# Mutating a nanobody against a DUF5067 domain-containing protein

The target is a DUF5067 domain-containing protein from Aggregatibacter.

Target sequence: MKYFNLFTSLVLSSFLALSSVNAAEPKAKTTQPVQQSTKTKNTQEAALSQFKKSVDIHFEERDIVVDEDNQAYVLVKYSVENKSNKSIKSLYWIAAYLYDQQMIYSQDVPLNFAQPMAPKAKITVNLRIPFNQIPEQYRTLFTHLQEPIQVYSVARNVTFADGQQINVAN

Starting nanobody, numbered sequentially along the chain: EVQLVESGGGQVETGGSLRLSCQASGSPLSTYDVAWFRQRPGKEREFVATISSDGSLTTYGSSVKGRFTISRDNAKSTVYLQMNSLKPEDTAVYYCYAYGQGRDSWGQGTQVTVSS

All structures and binding effects here are computed, and none is measured.

## D33S and D54S

Binder D33, in CDR1, forms a salt bridge with target R139 and hydrogen bonds with target T140. Binder D54, in CDR2, has no stable contact. Given both mutations, the model expects greatly diminished binding. The mutant finds no reliable pose. Losing the D33 carboxylate is the likelier cause, although the pair is not separated.

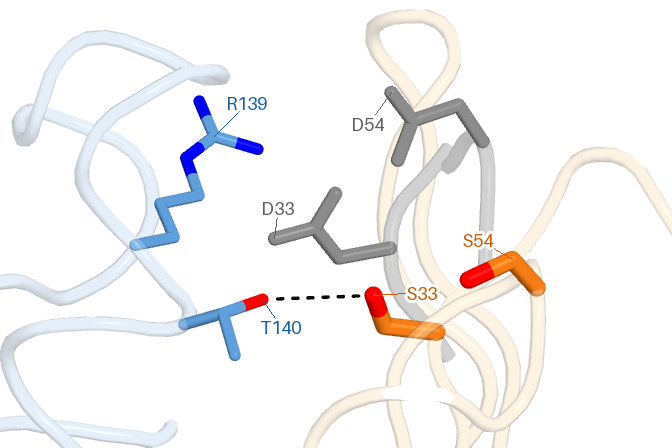
D33S and D54S with target R139 and T140, showing old side chains in gray, new ones in orange and target residues in blue. These views use one predicted model apiece and draw its polar contacts as dashes; a bond that most other predictions lack is treated as absent in the text.

## G100A

Binder G100, in CDR3, grazes target N132 and R139. Predicted binding for the G100A mutant is far weaker than for the parent. No convincing pose emerges, and such faint contacts do not explain why.

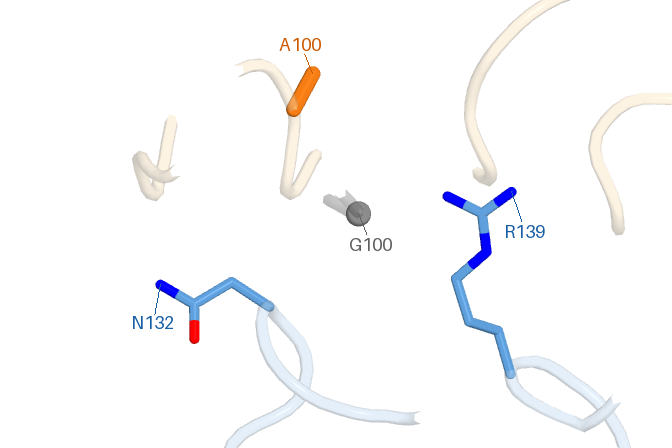
G100A laid onto the parent's pose, with target N132 and R139.

## S53G

Binder S53, in CDR2, only brushes target R139. Modeling suggests that, upon S53G, the binder loses affinity. Binder T31 loses its backbone hydrogen bond to target R139, and binder D104 leaves target N132. Glycine may loosen the loop and unsettle its surroundings.

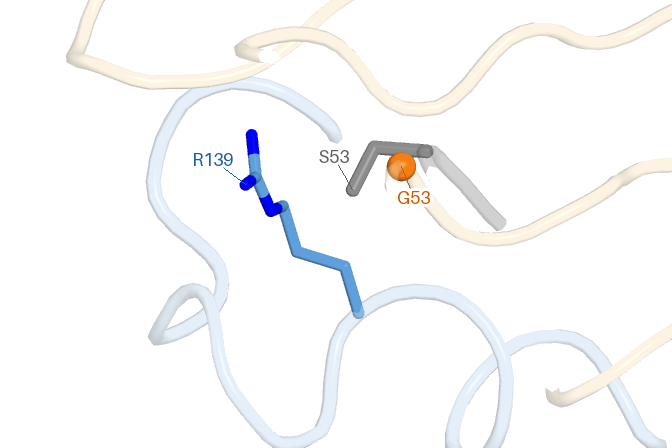
S53G with target R139.

## L57D, G100A and G102E

Binder L57, in CDR2, rests against target T140. In CDR3, G100 grazes target N132 and R139, while G102 shares a backbone hydrogen bond with N132. Introducing the three mutations raises predicted affinity, and this mutant becomes the parent.

D57 keeps the T140 contact and also hydrogen-bonds to target H144, which leucine's side chain cannot do. A100 and E102 retain the earlier contacts, while binder T31 loses its bond to target R139. The H144 bond is a plausible source of the gain, but credit belongs to the set. G100A, harmful alone, is tolerated in this company.

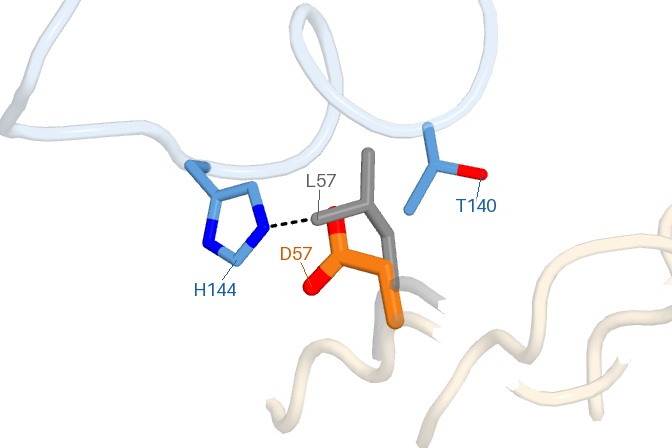
L57D with target T140 and H144.

## Y97N

Binder Y97, at the base of CDR3, lies against target A72 and F131. With asparagine here, the modeled hold on the target is much looser. No dependable pose remains, probably because a small amide cannot cover this nonpolar patch as an aromatic ring does.

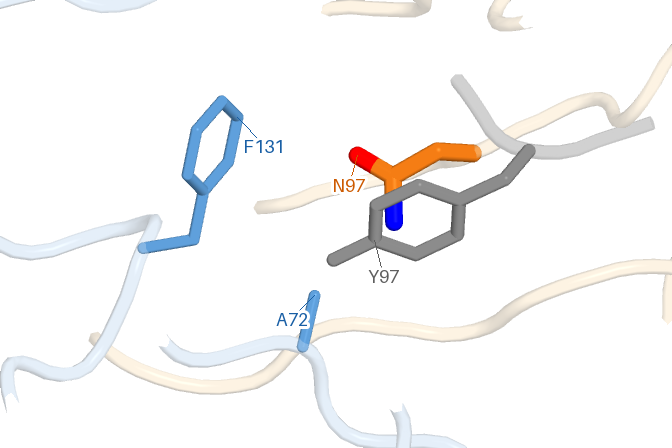
Y97N with target A72 and F131.

## D57Y and Y97A

Binder D57 contacts target T140 and bonds to H144, while binder Y97 covers target A72 and F131. Given these mutations, expected binding is sharply diminished. The model cannot place the mutant with confidence. Removing the ring at 97 may suffice, so this says little about tyrosine at 57.

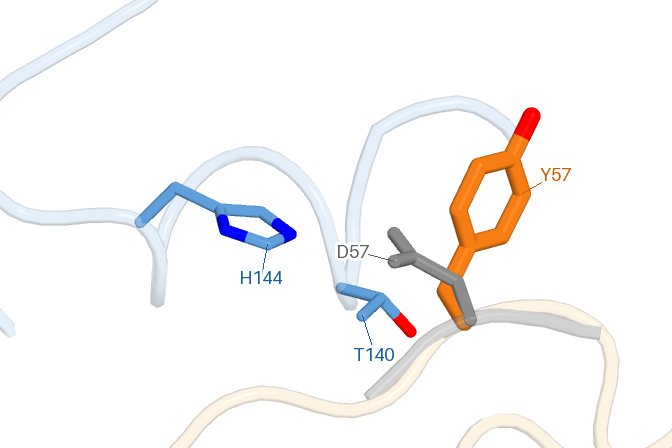
D57Y laid onto the parent's pose, with target T140 and H144.

## T59E, A100Y and Q101A

Binder T59, in CDR2, packs and hydrogen-bonds with target T143 and H144. Binder A100 grazes target N132 and R139, and binder Q101 skims the target from N132 to R139. Predicted binding falls far below the parent's.

E59 keeps only packing with H144, and Y100 and A101 make faint contacts. Glutamate may be too long to keep threonine's hydrogen bonds, though either CDR3 mutation could contribute.

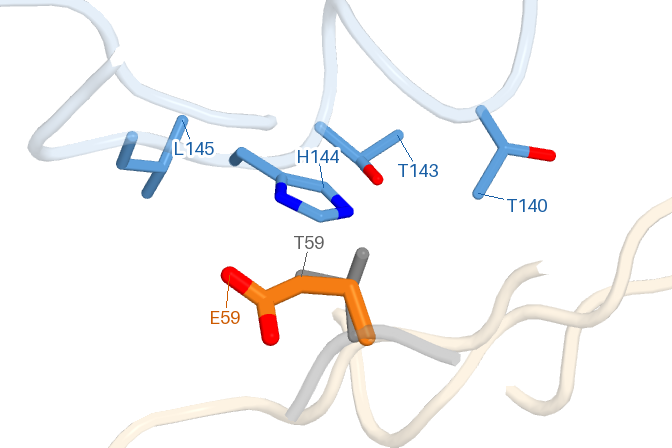
T59E with target T140, T143, H144 and L145.

## T59S

Binder T59 again starts out bonded to target T143 and H144. Modeling suggests that, upon T59S, the binder gains affinity, so the mutation is carried forward.

S59 still packs against both residues, but trades the H144 hydrogen bond for one to the T143 backbone. Binder E102 also gains a bond to target Q133. Dropping the methyl group probably lets the hydroxyl settle more favorably against T143.

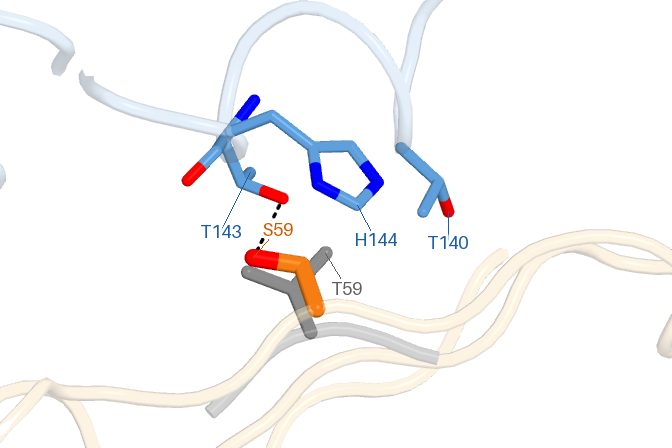
T59S with target T140, T143 and H144.

## D57Q and Y97I

Binder D57 meets target T140 and H144, and binder Y97 meets target A72 and F131. Introducing this pair greatly lowers predicted affinity. No reliable pose is found. Isoleucine is nonpolar but lacks tyrosine's flat face, which may matter here, although D57Q could share the blame.

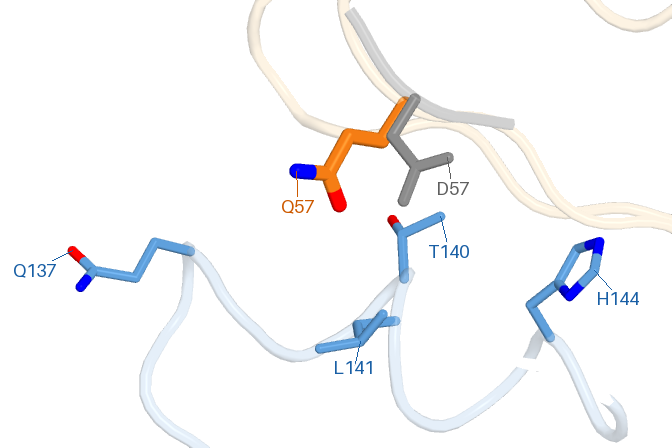
D57Q with target Q137, T140, L141 and H144.

## Y99W and E102L

In CDR3, binder Y99 packs against target F131 and R139. Binder E102 bonds to target Q133 and, through its backbone, to N132. The mutant's computed hold is about as tight as the parent's, and the parent stays.

W99 adds a hydrogen bond to the F131 backbone and reaches target T143. L102 keeps the backbone bond but loses Q133. Gains and losses may cancel, or neither may matter much.

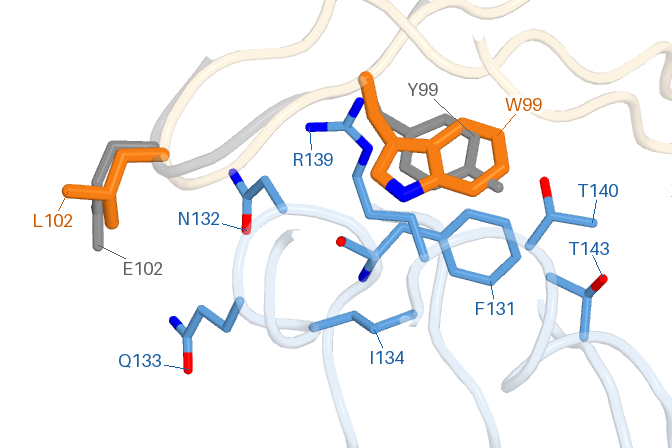
Y99W and E102L with target F131, N132, Q133, I134, R139, T140 and T143.

## Y99I

Binder Y99 sits against target F131 and R139. Given Y99I, the model expects essentially unaltered binding, and the mutation is not kept. Isoleucine touches the same residues, with some contacts gained and lost elsewhere. Nonpolar bulk seems sufficient here, with or without a ring.

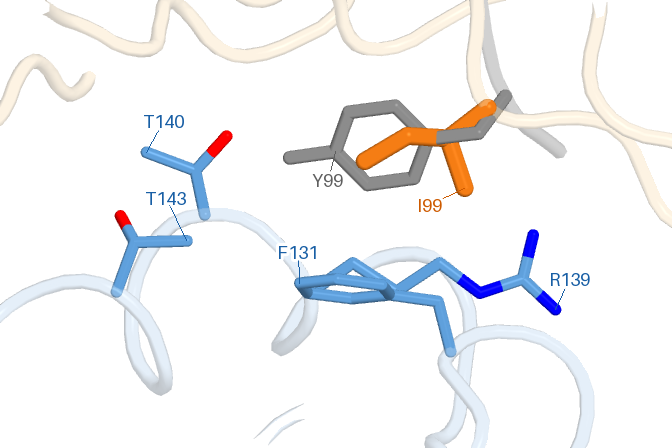
Y99I with target F131, R139, T140 and T143.

## A100G

Binder A100 lightly touches target N132 and R139. Predicted binding for this reversion is weaker than for the parent.

G100 gains a backbone hydrogen bond to target R139, and other bonds appear elsewhere. However, binder F37 and Y97 both leave target F131, and binder D33 loses a bond to target T140. Alanine may steady the loop in this parent. Since it hurts the starting design, its value apparently depends on the accompanying mutations.

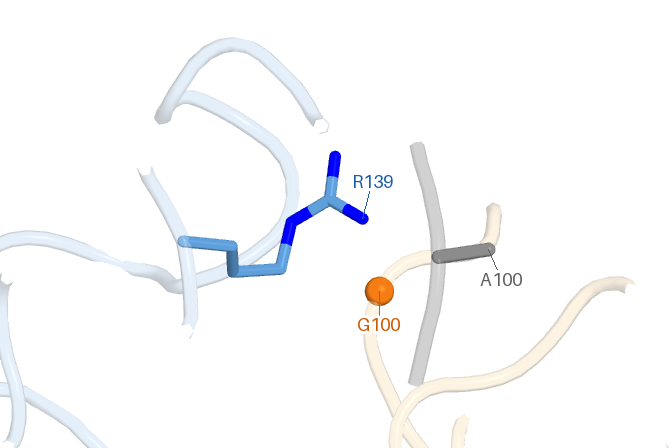
A100G with target R139.

## T31Q and S52Y

Binder T31, in CDR1, grazes target R139, and the backbone of binder S52, in CDR2, bonds to target T140. Modeling suggests that the mutant loses a great deal of affinity.

Q31 has no lasting contact, Y52 bonds to the backbone of target E136 instead of T140, and binder D33 also loses a T140 bond. The bulky ring may push CDR2 off T140, though T31Q is not excluded as a cause.

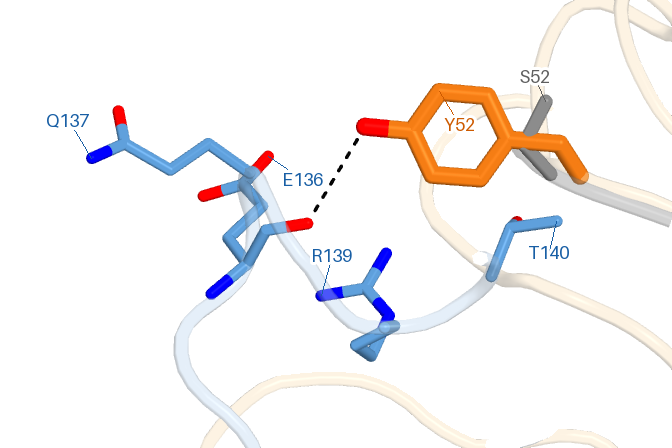
S52Y with target E136, Q137, R139 and T140.

## T50G and Q101K

Binder T50, in CDR2, packs against target T140 and T143, while binder Q101 skims target N132, R139 and nearby residues. Introducing both mutations raises predicted affinity, giving a new parent.

Neither new residue makes much contact. Instead, binder F47 reaches target T143, the binder I51 backbone bonds to target T140, and binder D57 bonds to the backbone of target L141. Binder S59 loses its bond to the T143 backbone, and E102 its bond to target Q133. Removing the side chain at 50 may let CDR2 sit closer to the target helix, but K101's share is unknown.

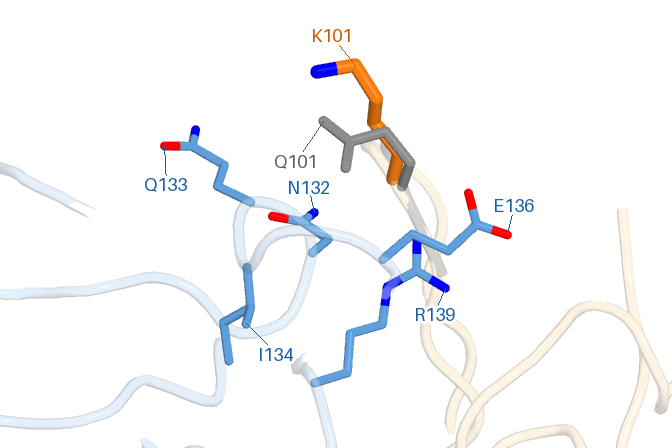
Q101K with target N132, Q133, I134, E136 and R139.

## E102Q

Binder E102 meets target N132 backbone to backbone. With glutamine, the modeled hold is neither clearly tighter nor looser, so E102 stays. The bond persists, as expected for an interaction that needs no particular side chain.

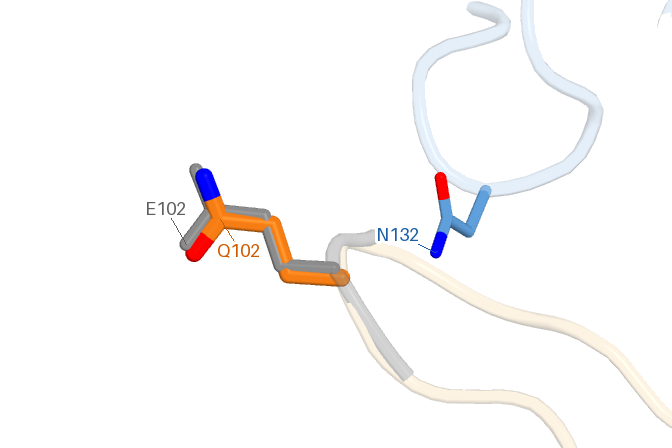
E102Q with target N132.

## G50R and D104N

Binder G50 grazes target T140, and binder D104, in CDR3, grazes target N132. Given these mutations, expected binding is severely diminished. No trustworthy pose results. Arginine probably crowds the target helix and brings positive charge near target R139, though D104N is not tested alone.

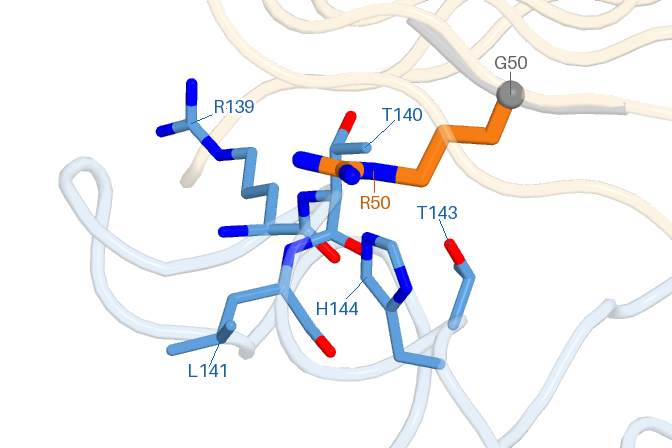
G50R laid onto the parent's pose, with target R139, T140, L141, T143 and H144.

## D57N

Binder D57 rests on target T140 and hydrogen-bonds to target H144 and the L141 backbone. Predicted binding for D57N is weaker than for the parent. N57 keeps the packing but loses both bonds. Because the two side chains are similar in size, the carboxylate itself appears to matter.

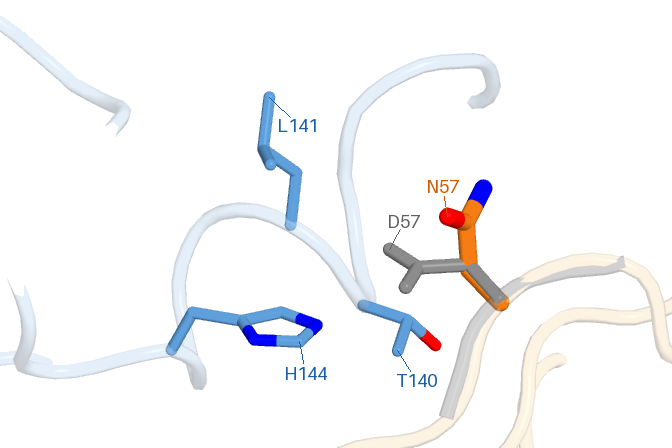
D57N with target T140, L141 and H144.

## The final design

The best design carries T50G, L57D, T59S, G100A, Q101K and G102E. It has a confidently modeled interface and is predicted to bind far better than the starting nanobody.

Final sequence: EVQLVESGGGQVETGGSLRLSCQASGSPLSTYDVAWFRQRPGKEREFVAGISSDGSDTSYGSSVKGRFTISRDNAKSTVYLQMNSLKPEDTAVYYCYAYAKERDSWGQGTQVTVSS

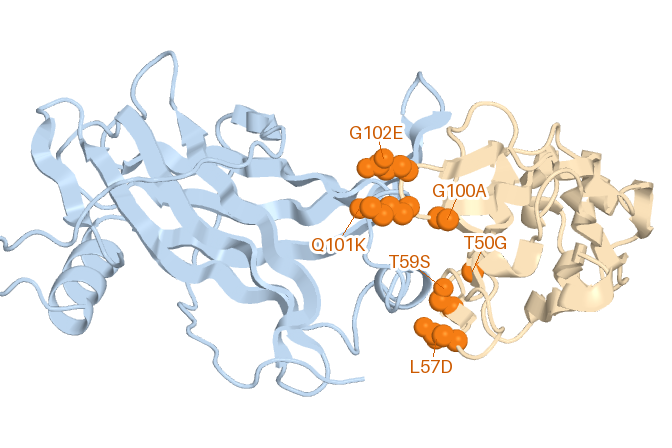
The final complex, with the target pale blue, the binder pale orange and side chains that differ from the start as orange spheres.

## What this target wants

Against the largely nonpolar target surface of I64, V66, A72 and F131, the predictions favor keeping tyrosine at binder position 97. Framework F37, R45, F47 and W106 also pack here, though they are never varied. Binder position 99 accepts tyrosine or isoleucine, and tryptophan alongside E102L.

Along target R139 to H144, the predictions favor short polar side chains: aspartate at binder positions 33 and 57, and serine at 52, 53 and 59. Single mutations support this at 53, 57 and 59, while the evidence at 33 and 52 comes from pairs. Glycine at 50 is favored together with K101. Position 102 bonds to target N132 through its backbone and tolerates varied side chains, and alanine at 100 helps only in the later background.

The predictions argue against replacing Y97, neutralizing D57 or putting glycine at 53, and more tentatively against losing D33 or placing long or bulky side chains at 50, 52 and 59.